Student: The target is the predicted nucleic-acid-binding protein with a PIN domain from Caenispirillum bisanense.

Target sequence: MLSADTNVLLRYVLKDDEAQFDVVKPLLEGDEPFFISNIVFCELVWTLRRAYKIPKRDVAAVVRTLVGMDSTRCDDDAVGVALAFMDAGGDFADAMVAVEAGRAGAACLYTFDRGFARRADPAVCRVELLEA

Starting minibinder: MDEESRRFYRRILEAMRDYHLLVTYILGYAIGEPDEEAAEEAERLFERNPEIRRIAEGAINFAKSALREKDFRAAERFLKKQFRKVERILRRQ

The two are predicted to dock like this:
Amino acid sequence: MLSADTNVLLRYVLKDDEAQFDVVKPLLEGDEPFFISNIVFCELVWTLRRAYKIPKRDVAAVVRTLVGMDSTRCDDDAVGVALAFMDAGGDFADAMVAVEAGRAGAACLYTFDRGFARRADPAVCRVELLEA
Amino acid sequence: MDEESRRFYRRILEAMRDYHLLVTYILGYAIGEPDEEAAEEAERLFERNPEIRRIAEGAINFAKSALREKDFRAAERFLKKQFRKVERILRRQ
Repeated sequence: MLSADTNVLLRYVLKDDEAQFDVVKPLLEGDEPFFISNIVFCELVWTLRRAYKIPKRDVAAVVRTLVGMDSTRCDDDAVGVALAFMDAGGDFADAMVAVEAGRAGAACLYTFDRGFARRADPAVCRVELLEA
Repeated sequence: MDEESRRFYRRILEAMRDYHLLVTYILGYAIGEPDEEAAEEAERLFERNPEIRRIAEGAINFAKSALREKDFRAAERFLKKQFRKVERILRRQ
């Protein structure tokens, strides 16, 4: 099983360096399983949104493409939760944090982010706003 | 018809039934109109196969995102991919 860091995936998604894309393409489109971690998805989403200014809708489509490829292996449930949260106006990585906390059996996840506390799905994890 | 051919026929029919059930469960919940009969039948499969439950339940949010954006190609590719995981689990038995 193969894997890669975020920069490798960026070359595939953006196609902004022809030589590097040509090297990466067979790794992702080949027969060998390719693992993409939750951390890499979070970094990819953040980078596309913040550094490359790609609209949320288009970043979500990129994530769906990567998850749907025959070769890729990932935490489908966590990515699905994060995509749904992002569609509702939330942050992709916040949802991943909530998924991990819920899986660990956390009674509650504390945050200073009002938007996160308001939007979070209690079925995933209870999220409570902290105030100073 | 010989016993080997009958076993093959049953396997194909069961695979088609399981695919239909899985798709009906996932898409029903994704659009907010779950088929209650399909959900009850899926529960019997999930009780025998907890891994299949995780696959099916974990696919709902992805399907919601794809359908909301009308990314039907992404939805179809993902459902087929999830079914291949289910098939692998069932073959181990």

All structures and effects on binding here are computed predictions, presumably reasonable guesses but not measurements.

What does A63M do in the binder's fourth helix?

Tutor: It is predicted to be helpful, so this mutant becomes the current lead. Neither alanine nor methionine makes steady contact with the target here. The longer side chain might improve packing within the binder, but the contacts don't explain the gain.

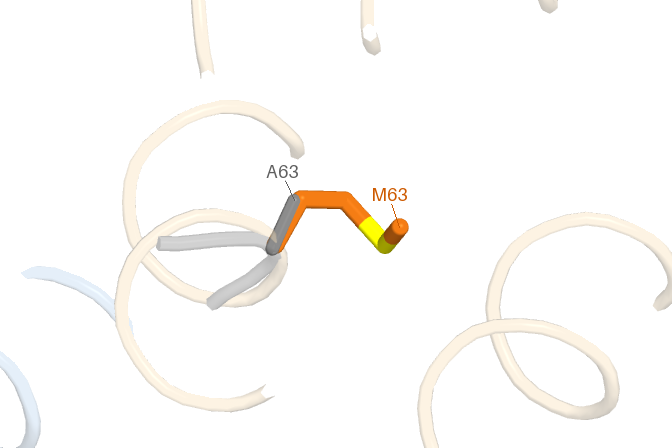
A63M has no target residue near enough to draw; in the close-ups, old side chains are gray, new ones orange and target residues blue. Throughout, dashed lines are the polar contacts of just the one model drawn; the discussion ignores those that don't recur across predictions.

Student: What about adding L21A+E69N, in the second and fourth helices?

Tutor: The pair is predicted to be helpful, and both changes join the current lead. Binder position 21 stays off the interface. At 69, glutamate forms a salt bridge with the target's R57 but also lies near the like charge of its D87. Asparagine gives up that bridge, still rests against the target's R64, and hydrogen bonds to D87, while the binder's R68 stops touching D87. Trading repulsion for a hydrogen bond is a plausible benefit, though this mutant cannot separate the two changes.

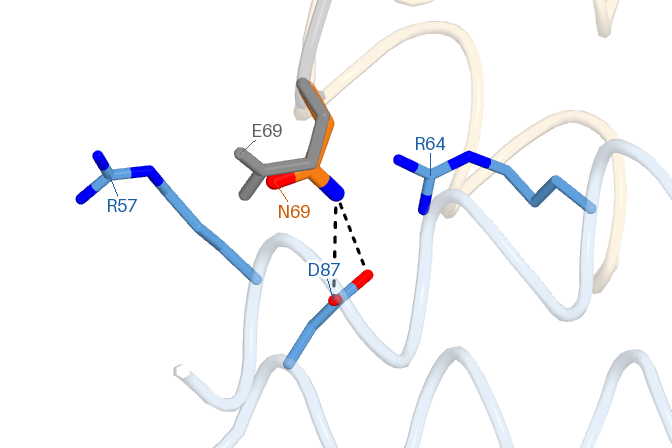
E69N with the target's R57, R64 and D87.

Student: How does T24L+N61S fare in those same two helices?

Tutor: It is predicted to be harmless but brings no gain, so the current lead stays. Binder position 24 has no lasting target contact either way. At 61, serine lies against the target's G80 and V81 just as asparagine does, suggesting that either small polar side chain can cover this patch.

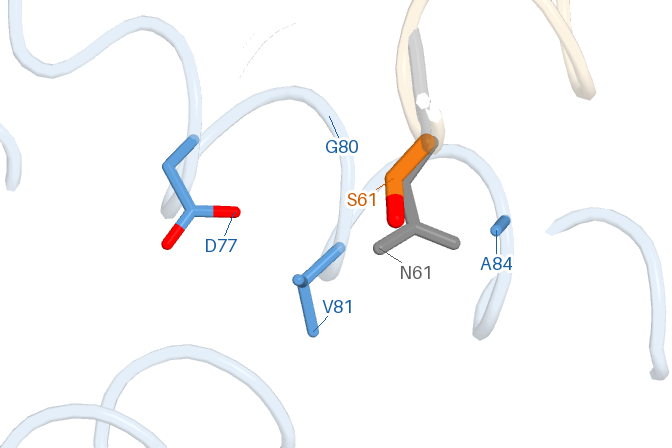
N61S with the target's D77, G80, V81 and A84.

Student: And Y19K, in a binder loop?

Tutor: This change is predicted to be helpful and is carried forward into the current lead. A flexible, charged side chain replaces an aromatic one, which may suit a loop if it is exposed to water. Neither residue steadily touches the target, so the interface offers no explanation.

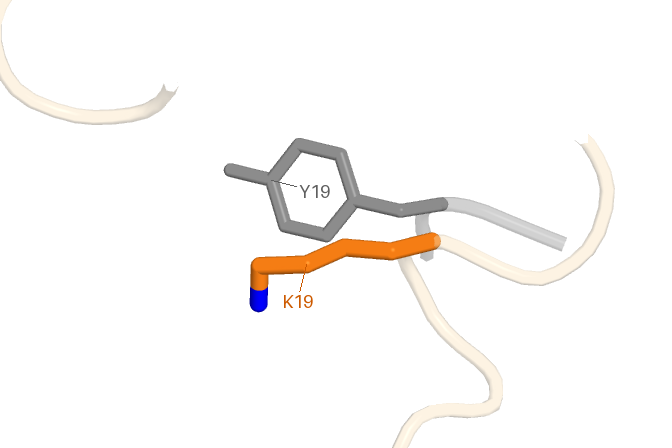
Y19K, with no target residue close enough to show.

Student: What happens with D71S, in the loop between the fourth and fifth helices?

Tutor: The prediction is that it is harmful, and the current lead keeps D71. Aspartate rests against the target's R64 and forms a salt bridge with it. Serine still touches that arginine and hydrogen bonds to it, but has no charge. The likely lesson is that a neutral hydrogen bond cannot replace the charge pair here.

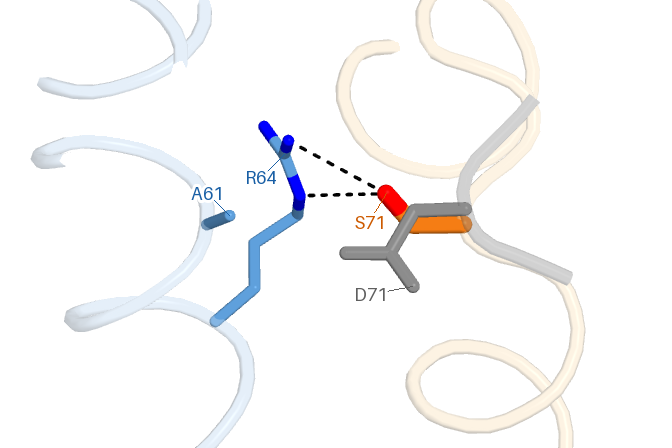
D71S with the target's A61 and R64.

Student: What of F78W+K85R, both in the fifth helix?

Tutor: Together they are predicted to be very harmful, and neither is kept. The binder's F78 sits against the target's V67 and D76, and tryptophan extends that contact to G68. Arginine at 85 retains lysine's salt bridge to D76, but the binder's Q82 loses its hydrogen bond to that aspartate. Two bulkier residues may crowd this area, though I can't assign the damage to either one.

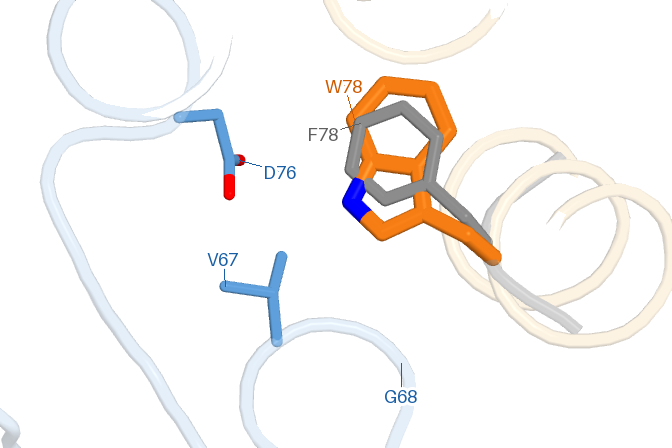
F78W with the target's V67, G68 and D76.

Student: Does H20R, in the second helix, make a difference?

Tutor: It is predicted to be harmless, leaving the current lead as it is. Neither side chain holds a contact with the target. The hydrogen bond from the binder's Q82 to the target's D76 disappears here too, so losing that bond need not be costly in itself.

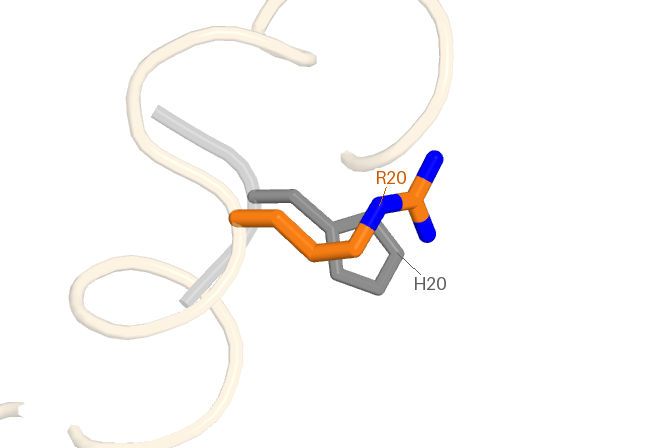
H20R, with no target residue within drawing range.

Student: Suppose we make G58R+R77L, in the fourth and fifth helices?

Tutor: That mutant is predicted to be very harmful and is set aside. The binder's G58 only grazes the target's D76 and D77, whereas arginine presses against D77 and forms a salt bridge. The binder's R77 brushes the target's G68, M69 and D70, while leucine settles against G68. The binder's Q82 again loses its hydrogen bond. The new contacts look attractive, but there may be too little room at 58, or removing the arginine at 77 may be costly.

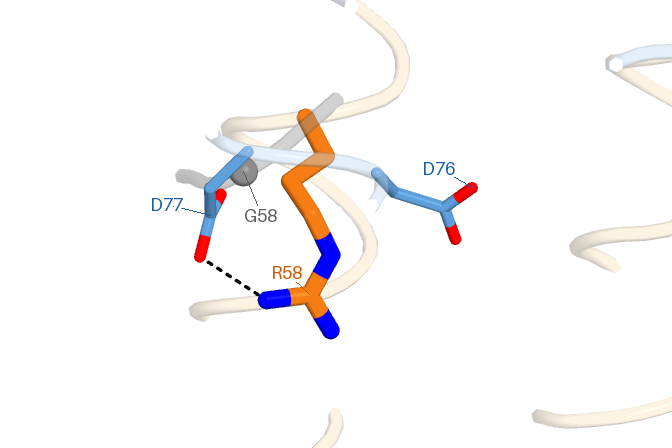
G58R with the target's D76 and D77.

Student: What if N69E restores the binder's original glutamate?

Tutor: The reversal is predicted to be harmful, so N69 stays. Both residues lie against the target's R64, but glutamate replaces the hydrogen bond to the target's D87 with two negative charges close together. This single change supports the idea that asparagine contributes to the earlier gain from L21A+E69N.

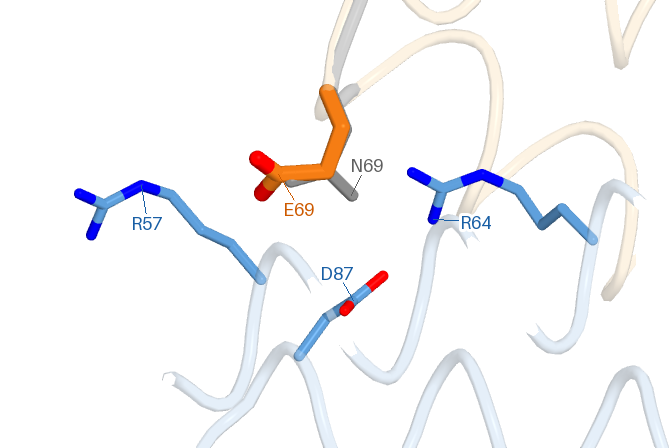
N69E with the target's R57, R64 and D87.

Student: How about G58A+A66G, within the fourth helix?

Tutor: This pair is predicted to be very harmful, and the current lead stands. Alanine at 58 leans on the target's D76 and D77, which glycine scarcely reaches. Binder position 66 only skims the target's R64 before and after. Elsewhere, the binder's F78 gains contact with the target's G68, while its N61 and S65 lose contact with the target's V81 and L83, respectively. Even a methyl group at 58 might shift the helix, but glycine at 66 could also destabilize it.

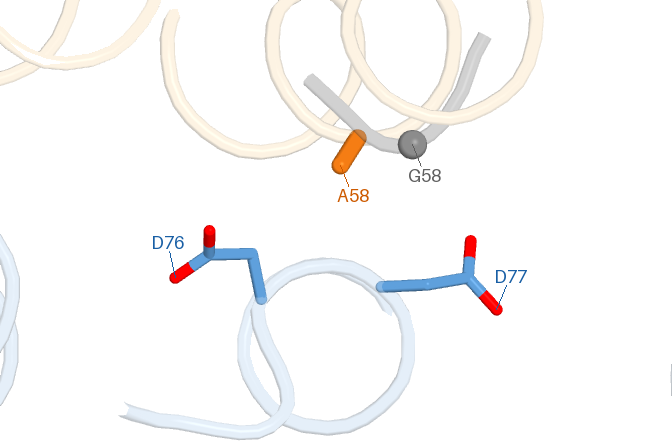
G58A with the target's D76 and D77.

Student: And N69H, back near the end of that helix?

Tutor: Histidine is predicted to be harmless, with no advantage, so the current lead retains asparagine. It preserves the contact with the target's R64 and the hydrogen bond to its D87, and also lays its ring against D87. What seems to matter is a hydrogen bond donor without a negative charge, which both residues supply.

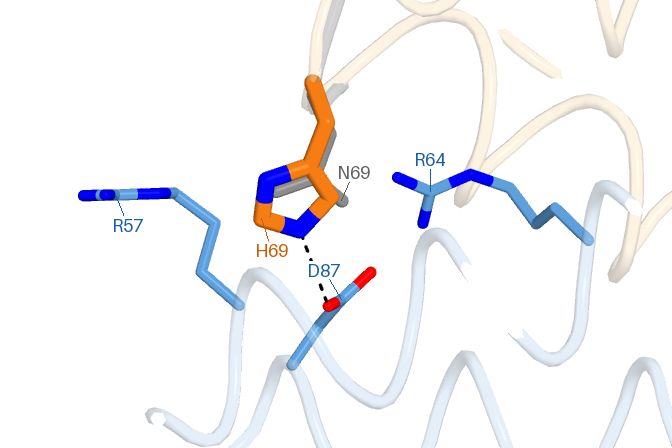
N69H with the target's R57, R64 and D87.

Student: What does A74K do in the fifth helix?

Tutor: It is predicted to be very harmful on its own, so alanine remains. The binder's A74 tucks against the target's R64. Lysine touches R64 and reaches the target's T65 as well, but the binder's D71 no longer packs against R64. A long, positive side chain probably crowds and repels the arginine, disturbing its fit with the binder.

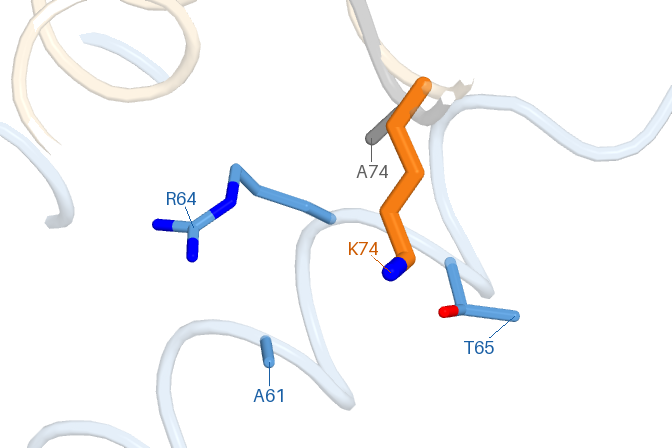
A74K with the target's A61, R64 and T65.

Student: How does A66S+K85L turn out, across the fourth and fifth helices?

Tutor: The combination is predicted to be harmful and is not carried forward. Serine at 66, like alanine, hardly reaches the target's R64, but the neighboring binder residue S65 loses its hydrogen bond to that arginine. Leucine at 85 gives up the salt bridge to the target's D76 and finds no steady contact in its place. Either loss could account for the result.

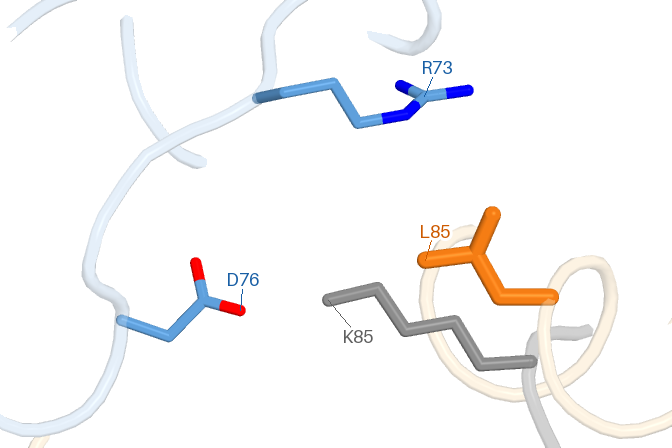
K85L with the target's R73 and D76.

Student: What about M16K in a loop with Q82N in the fifth helix, making M16K+Q82N?

Tutor: These are predicted to be harmful together, so both are dropped. Binder position 16 makes no stable target contact with either residue. Asparagine at 82 is one carbon shorter than glutamine and only brushes the target's D76 instead of hydrogen bonding to it. Since H20R loses that bond without a penalty, the cause may instead be asparagine's poorer fit in a helix, or the change at 16.

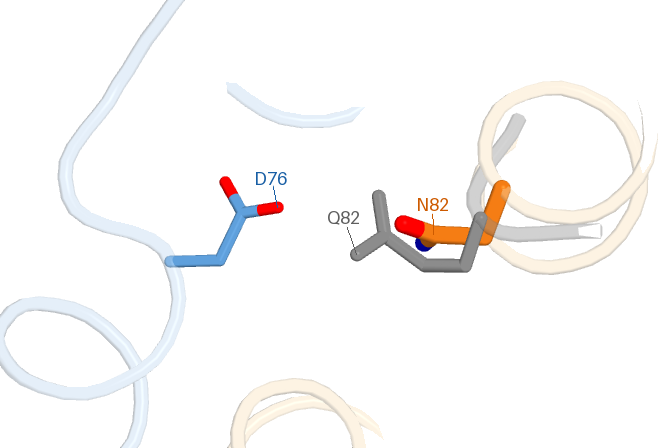
Q82N with the target's D76.

Student: What comes of N69F+K85R, again in the fourth and fifth helices?

Tutor: The mutant is predicted to be very harmful, and the current lead is unchanged. Phenylalanine lies against the target's R57 and D87, but leaves R64 and cannot donate asparagine's hydrogen bond to D87. Arginine at 85 still pairs with the target's D76. The lost donor fits the pattern at 69, yet K85R appears in two very harmful mutants and never alone, so it may share the blame.

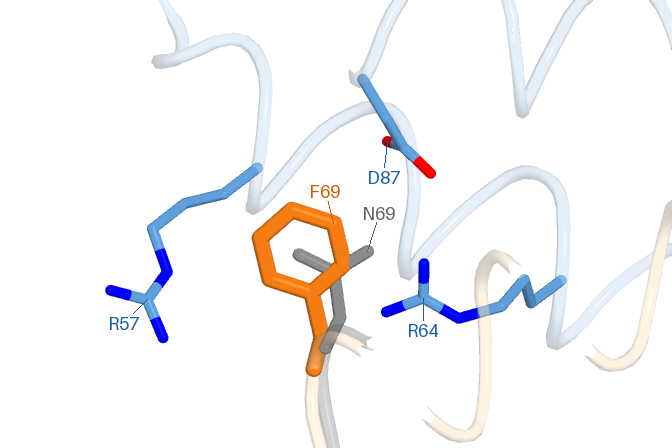
N69F with the target's R57, R64 and D87.

Student: And replacing two binder alanines with A66F+A74Q?

Tutor: That is predicted to be very harmful, and both alanines stay. In the current lead, A66 lies just within reach of the target's R64 and A74 rests against it. The mutant has no reliably predicted binding arrangement, so its contacts can't be described. Crowding around R64 would agree with A74K, but that is an inference, and either change could be responsible.

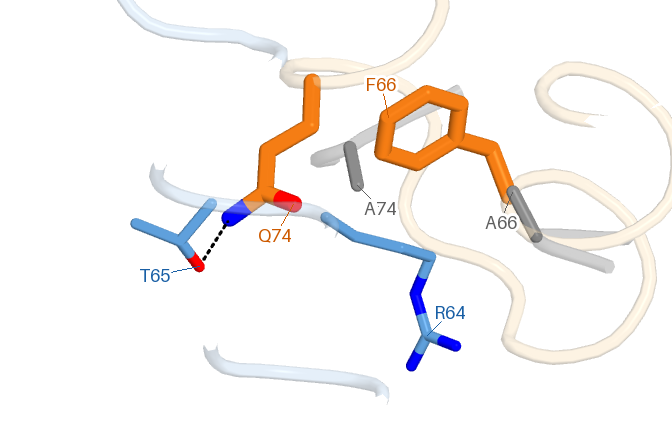
A74Q and A66F with the target's R64 and T65.

Student: What does F78Y do in the fifth helix?

Tutor: The added hydroxyl is predicted to be harmful, so phenylalanine is kept. Tyrosine preserves the contacts with the target's V67 and D76, adds G68, and hydrogen bonds to D76. Meanwhile, the binder's A74 loses contact with the target's R64, and its Q82 loses the bond to D76. As may happen with tryptophan, the larger side chain seems to unsettle neighboring contacts.

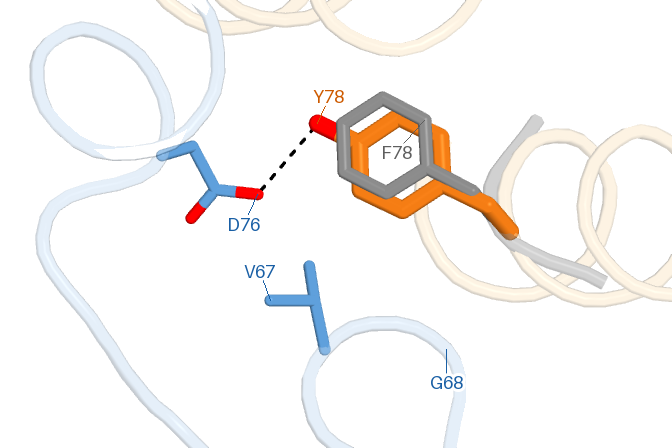
F78Y with the target's V67, G68 and D76.

Student: Which design is best overall?

Tutor: The one carrying Y19K+L21A+A63M+E69N. It is predicted to be far better than the starting design, with a confidently modelled interface, although only position 69 among those four steadily touches the target.

Final sequence: MDEESRRFYRRILEAMRDKHALVTYILGYAIGEPDEEAAEEAERLFERNPEIRRIAEGAINFMKSALRNKDFRAAERFLKKQFRKVERILRRQ

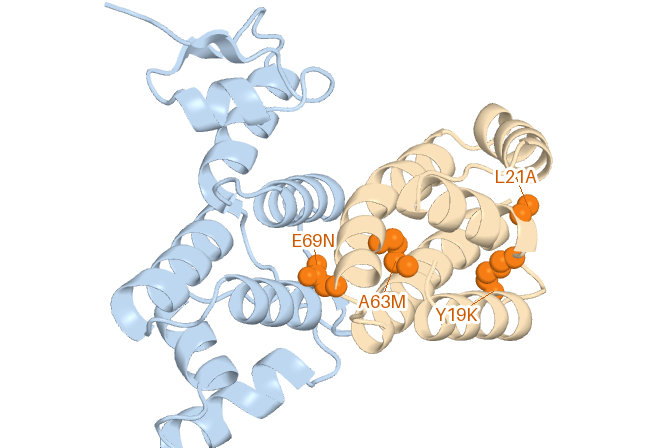
The whole final complex, with the target pale blue, the binder pale orange and the side chains that differ from the start as orange spheres.

Student: So what does this target want from a binder?

Tutor: The predictions favor an interface carried by the binder's fourth and fifth helices and the loop between them. Around the target's R64, they favor a negative D71 and a small A74. Facing the target's D87, they favor a donor at 69, either asparagine or histidine, alongside S65, which hydrogen bonds to both R64 and D87.

The binder's F62 and F78 supply nonpolar contact with the target's V67, and phenylalanine is the preferred ring of those tried at 78. Binder position 61 appears to accept asparagine or serine against the target's G80 and V81. The binder's K85 and Q82 meet the target's D76, its R84 pairs with the target's D70, and its K81 hydrogen bonds to the backbone of the target's V67, M69 and T72. F62, S65, K81 and R84 are never varied, so their roles rest on the modelled structure alone.

The predictions argue against glutamate at binder position 69, serine at 71, lysine at 74 and tyrosine at 78. Enlarging G58 or replacing A66 or K85 also looks risky, though that evidence comes only from paired changes. On this surface, they favor a snug fit with matched charges over extra contacts from larger side chains.